# Shaping a minibinder for PTS lactose/cellobiose transporter subunit IIA

The target was PTS lactose/cellobiose transporter subunit IIA from Bacillota.

Target sequence: MEDEKQVESFTLILHSGNAKSSAMEAIRAANQGNYELAENKLQEANEELTIAHQMQTDLLTKMSRGEEVKVDILMVHAQDHLSSAILINDLAKQLIAMEKEIQELKAVIHEQRKA

Starting binder: DRRERALDEIEEILRMVRREIRRMSGSSGDLRGIFEEALRSLERRLRGVESDDDDFVARDLAEDAKITYVVARAIAAR

This is the structural model for those sequences.
Amino acid sequence: MEDEKQVESFTLILHSGNAKSSAMEAIRAANQGNYELAENKLQEANEELTIAHQMQTDLLTKMSRGEEVKVDILMVHAQDHLSSAILINDLAKQLIAMEKEIQELKAVIHEQRKA
Amino acid sequence: DRRERALDEIEEILRMVRREIRRMSGSSGDLRGIFEEALRSLERRLRGVESDDDDFVARDLAEDAKITYVVARAIAAR
């Protein structure tokens, strides 16, 4: 039905948006020095992406069975959302790693000041 | 300030989403749970927005809230 296809596209948007939000929260937590929270938020982002990827896989499975899969504006937007969520999640991991190294260097500098 | 007004707008959109969810009945009512989950997620994201977050965070949330409202309204209208 038309409603079920709209809901599928919407749900993909939802999980992609949640993933982007959690990845941005992870970056903020790392900037504040809370690396445990940052890792927890990255884990949440990965869980949302796993759901979104499964939904994408389900669409490809329908196509492989010969079922018609119509692509409308909402589905195009959903694919854009998923793509940007994947990219932001990958970048968040790199940014957090860089922040950790910066804070480790700051700690070394503080320790040297005691001498 | 501009950020505070943006967040108030998102909050208003989420109130509109809640009203549309309450109007879902019949076959539309079978979908209510999906939109209730969406609303909870959007509300959590809104509470998590900080004053030092990039404008991207608020803009992205606003877009998702608007899409949620448009879809919920379409489903509730049946």

Every structure and outcome here was computed, with nothing measured in a lab.

## Helix 2 and the target's L14 and H15

When E37Y was introduced into the starting binder, predicted binding improved. The glutamate on binder helix 2 had made no steady contact, whereas tyrosine lay against target L14 and H15 and hydrogen-bonded to target E48. Its ring and hydroxyl probably suited this partly greasy, partly polar patch. Nearby, binder S41 gained a hydrogen bond to target N18. This candidate became the reference, the best design so far and the base for further substitutions.

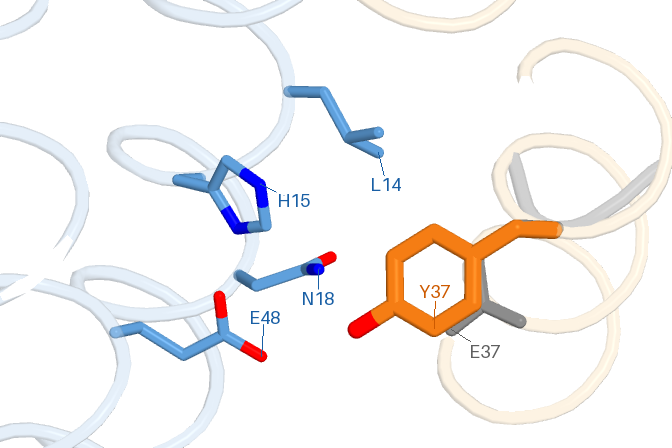
E37Y, with the old side chain in gray, the new one in orange, and target L14, H15, N18 and E48 in blue. Only one of the repeated predictions is pictured each time, with dashes for its possible hydrogen bonds; the text goes by what most predictions agree on, which may be fewer bonds.

## Across helices 2 and 3

I34E/F56V/I67M/I75V brought a large predicted loss in complex formation. In the reference, binder F56 had rested on target M24 and I88, and binder I67 on target H77, while the other two positions only grazed the surface. The candidate could not be placed reliably, so lost hydrophobic packing is only a possible explanation.

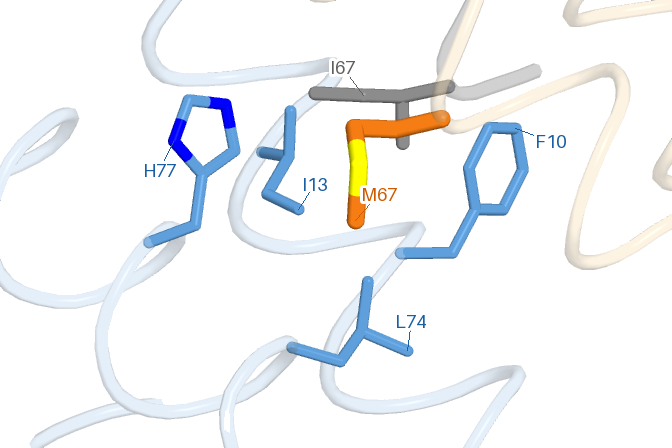
I67M with target F10, I13, L74 and H77.

The S41Q/F56Y/D64H/A74L candidate fell far short of the reference in modelled binding. It replaced two hydrogen-bonding residues, binder S41 (to target N18) and D64 (to target H81), and altered the ring that met target M24 and I88. With no dependable pose, the cause remained unclear.

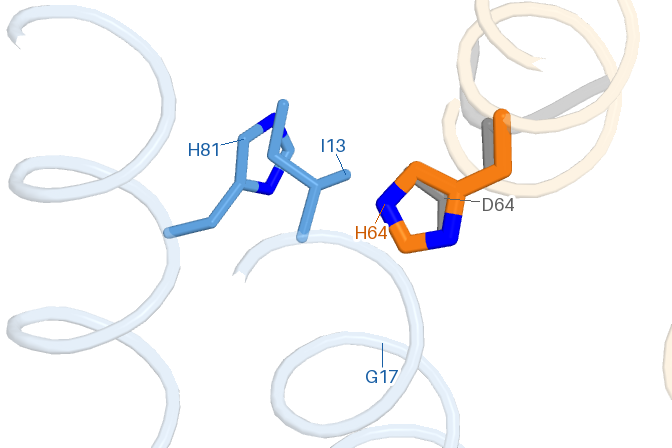
D64H with target I13, G17 and H81.

Under G48A/A62L/A74K, interaction with the target was predicted to be more favorable. Binder position 48 traded a backbone hydrogen bond to target R28 for packing against target E25, and binder D52 gained a salt bridge to that arginine. Binder K74 settled against target Q6, which alanine had hardly reached, while position 62 stayed out of contact. Alanine may also have steadied helix 2 better than flexible glycine, but no substitution was tested alone. All three entered the reference.

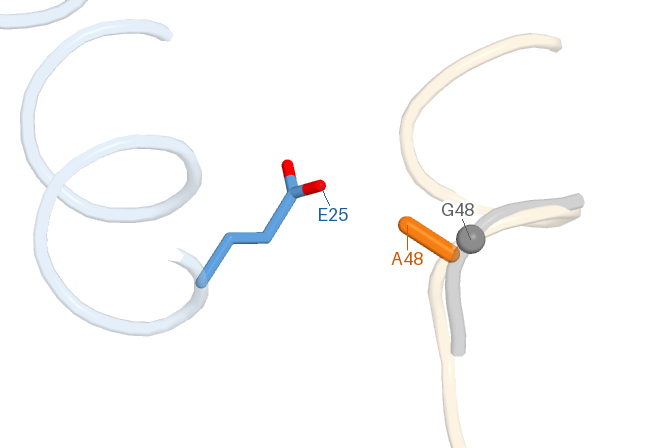
G48A with target E25.

## The binding face of helix 2

With S41E, the binder was expected to hold the target more loosely. Glutamate still touched target N18, but lost serine's hydrogen bond and sat near the negative charge of target E48. Losing a compact hydrogen-bonding partner probably hurt, and repulsion may have added to the cost.

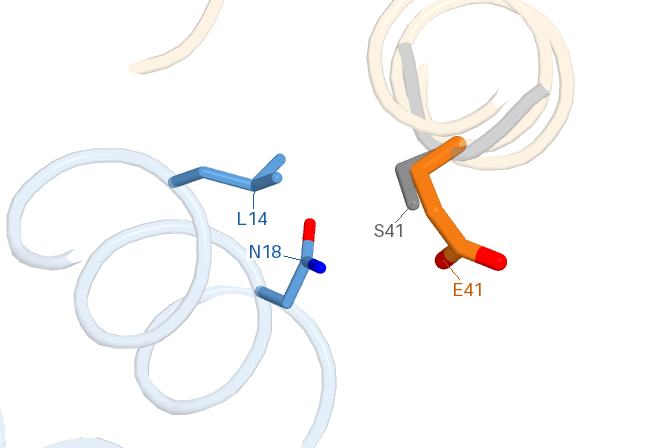
S41E with target L14 and N18.

When I34D was introduced, predicted binding declined sharply. Isoleucine had leaned on target L14, while aspartate made no lasting contact. A short, charged side chain is costly to pull out of water, which likely made it a poor neighbor for this hydrophobic patch.

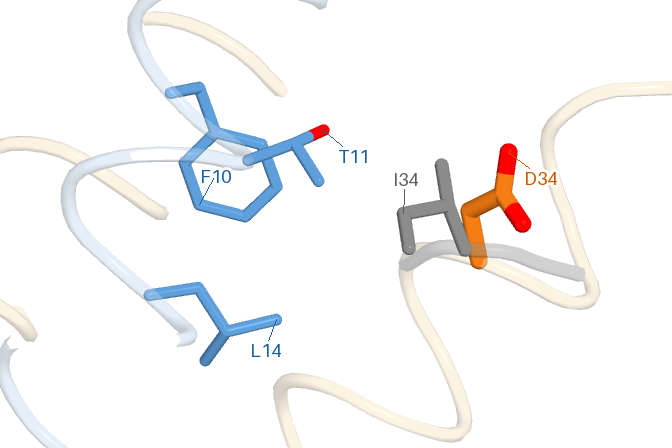
I34D with target F10, T11 and L14.

## The loop beside target R28

R22P/D52S/T68A made no clear difference to predicted complex formation, and the reference stayed. Binder S52 touched target R28 without aspartate's salt bridge, and binder A68 met target F10 as threonine had. Binder position 22 remained outside the interface. The salt bridge appeared dispensable, although opposing effects could have cancelled.

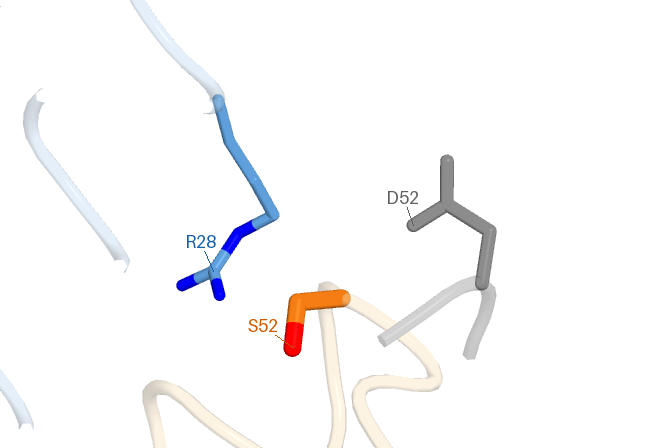
D52S with target R28, the old binder laid onto the new pose.

## The polar middle of the interface

The F35M/R44F/D64S candidate greatly underperformed the reference in computed binding. Binder F35 had packed against target F10, R44 had paired with target E25 despite lying near target K41, and D64 had hydrogen-bonded to target H81. Any of these could have mattered, but the new pose was too uncertain to tell.

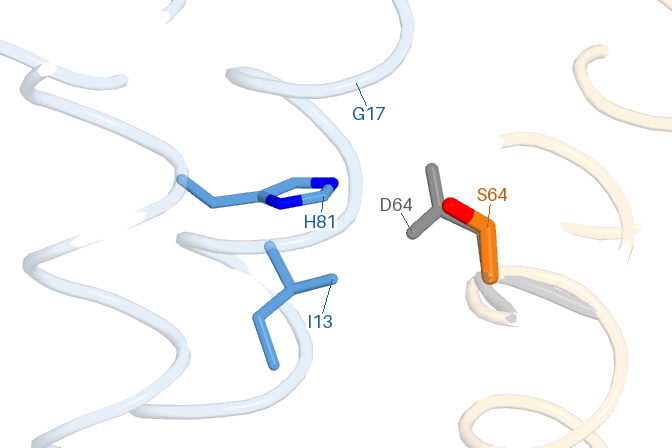
D64S with target I13, G17 and H81, the variant laid onto the earlier design's pose.

Under F35Y/R45F/D60N, the modelled interaction was strongly disfavored. The substitutions added a hydroxyl to the ring facing target F10, replaced the arginine lying along target G17 and S21, and neutralized the salt-bridge partner of target K20. No trustworthy pose emerged to show what the new residues did.

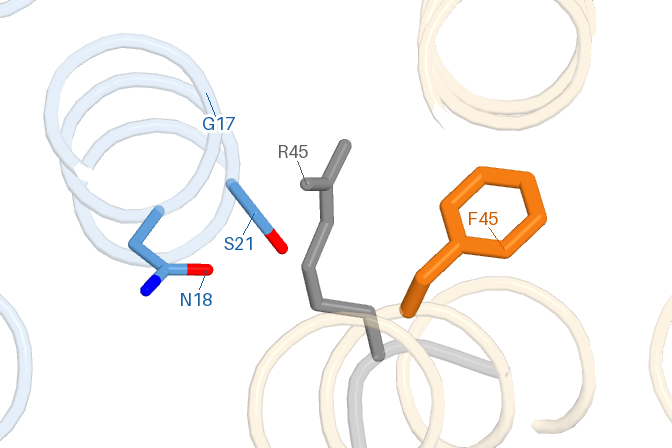
R45F with target G17, N18 and S21.

## The ends of the interface

With A48V/V57F/D60S/I75M, the binder was predicted to bind more loosely. Binder V48 kept contact with target E25 and added a backbone hydrogen bond to target R28. Binder F57 newly reached target M24 and I88, and M75 stayed on target D3 and V7. However, binder S60 lost the salt bridge to target K20, and binder D53 lost its own to target R28. The extra packing apparently did not repay those losses.

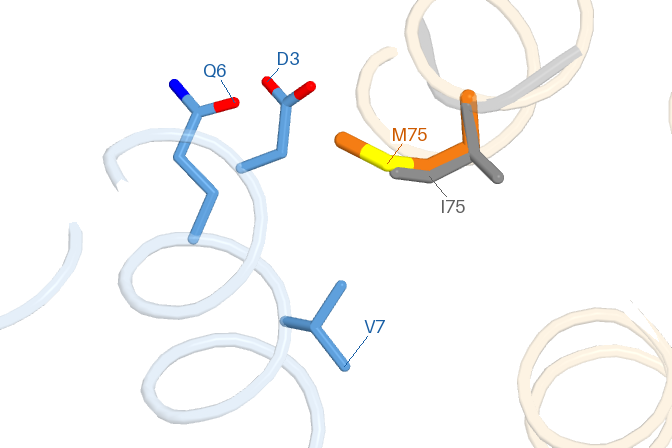
I75M with target D3, Q6 and V7.

When I34V/E50P/K74R/I75V was introduced, computed binding declined. Binder position 34 shifted from target L14 to F10, while P50 still touched target R28. Binder R74 and V75 only brushed target Q6 and V7, where their predecessors had packed. Looser contact at the end of helix 3 may have contributed, as may proline's tendency to disturb helices.

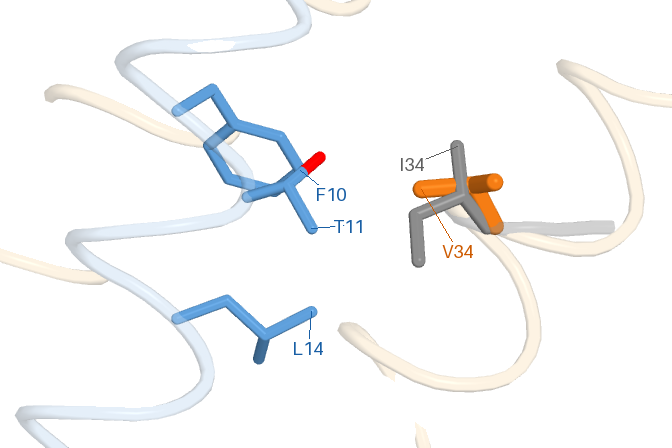
I34V with target F10, T11 and L14.

## Around target N18, E48 and H81

Y37S produced a predicted loss in complex formation. Serine kept none of tyrosine's contacts with target L14, H15 and E48, and the hydrogen bond from binder S41 to target N18 vanished too. Since glutamate had also made no steady contact here, polarity alone seemed insufficient without the ring's reach and surface.

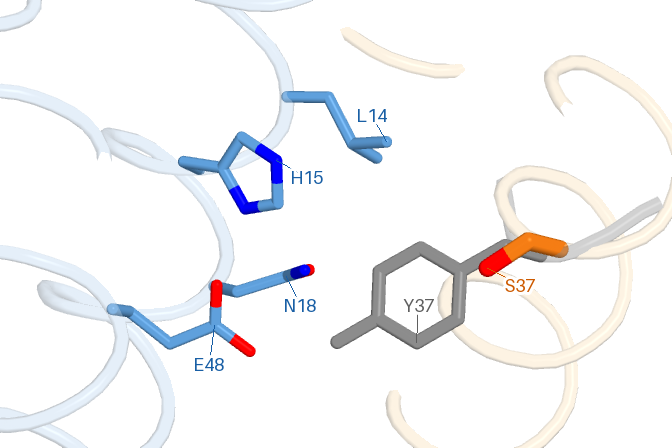
Y37S with target L14, H15, N18 and E48.

The L31Q/D64E/V71I/I75M candidate trailed the reference in predicted binding. Binder Q31 packed more closely on target V7, and I71 spread from target F10 to Q6 and V7 as well, while binder M75 lost target D3. Binder E64 met target I13 instead of hydrogen-bonding to H81. Aspartate's shorter length may matter there, though this candidate did not isolate it.

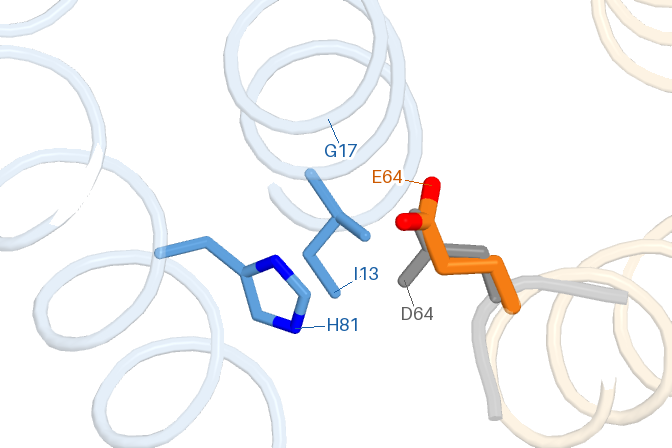
D64E with target I13, G17 and H81.

Under S41R/E50Q/E63I, the computed interaction was disfavored. Binder R41 hydrogen-bonded to target S22 and the backbone of target N18, and formed salt bridges with target E44 and E48. Contacts at binder positions 50 and 63 changed little. Meanwhile, binder Y37 lost target L14, A48 lost target E25, and D52 lost its salt bridge to target R28. The new polar network may have come at the expense of the existing fit.

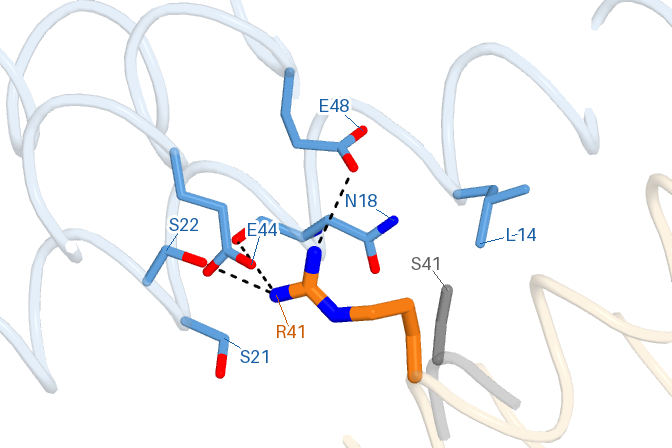
S41R with target L14, N18, S21, S22, E44 and E48.

## The patch around target F10

With S27G/L42F/D52S/T68A, the binder was predicted to bind more tightly. Binder L42 had made no steady contact, but phenylalanine reached target F10 and L14, and binder R45 gained a hydrogen bond to target N18. Binder S52 and A68 still touched target R28 and F10, respectively, while loop position 27 stayed out of contact. Because D52S/T68A had appeared in a neutral candidate, the added aromatic packing is a plausible explanation, although S27G could have contributed. All four entered the reference.

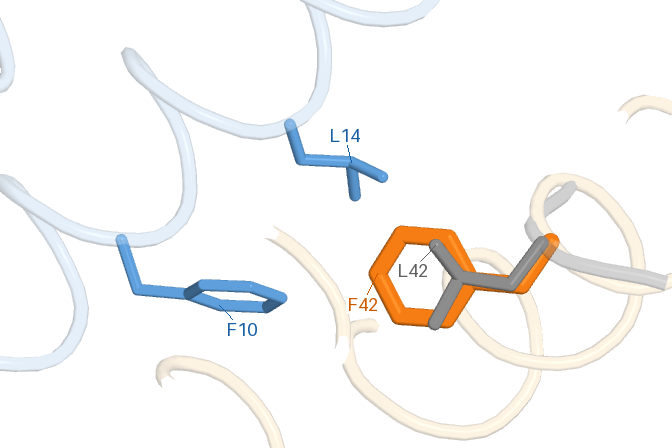
L42F with target F10 and L14.

When S41L/D60N/V71E was introduced, predicted binding dropped steeply. Binder L41 lost the hydrogen bond to target N18, and N60 reduced the salt bridge with target K20 to a hydrogen bond. Binder position 71 left target Q6 and V7, placing a charge against hydrophobic target L74. Binder Y37 also lost target L14 and E48, so several disruptions probably added up.

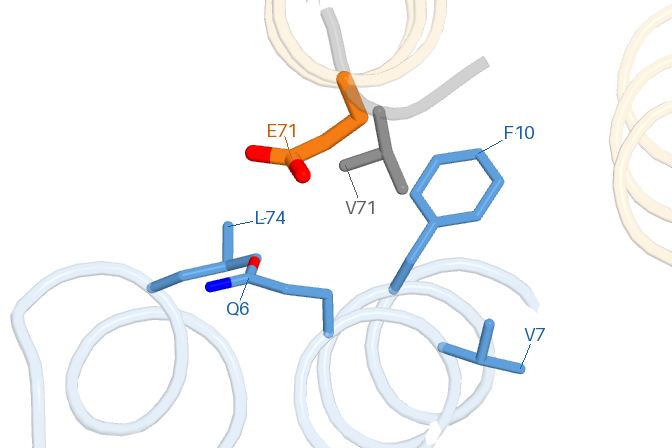
V71E with target Q6, V7, F10 and L74.

## The whole interface

The best design carried S27G/E37Y/L42F/G48A/D52S/A62L/T68A/A74K, and its predicted binding was far better than the starting binder's, with a confidently modelled interface.

Final binder: DRRERALDEIEEILRMVRREIRRMSGGSGDLRGIFEYALRSFERRLRAVESSDDDFVARDLLEDAKIAYVVARKIAAR

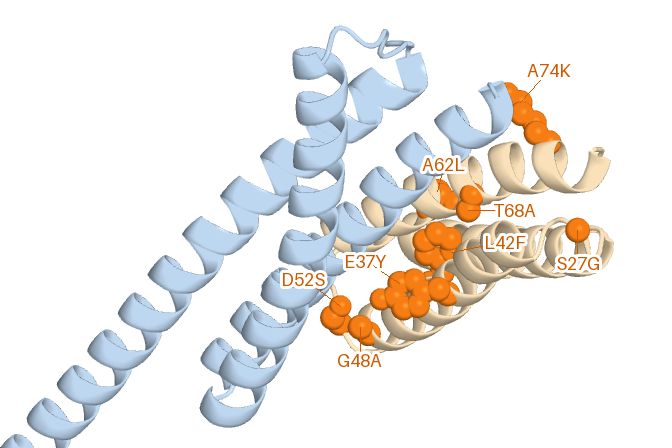
The final complex, with the target in pale blue, the binder in pale orange and side chains that differ from the start as orange spheres.

The predictions favor hydrophobic cover for target V7, F10 and L14, supplied by binder L31, F35, A38, F42, A68, V71 and I75. The clearest evidence, from single substitutions, supports tyrosine at binder position 37, a small hydrogen-bonding serine at 41 and a hydrophobic residue rather than an acid at 34.

Less directly, they favor keeping binder D60 for target K20 and D64 for target H81, with binder R45 beside target N18, F56 on target M24 and I88, and K74 at target Q6. They argue against acids beside the hydrophobic patch or target E48, against shrinking binder Y37, and against larger side chains that gain contacts while established ones are lost.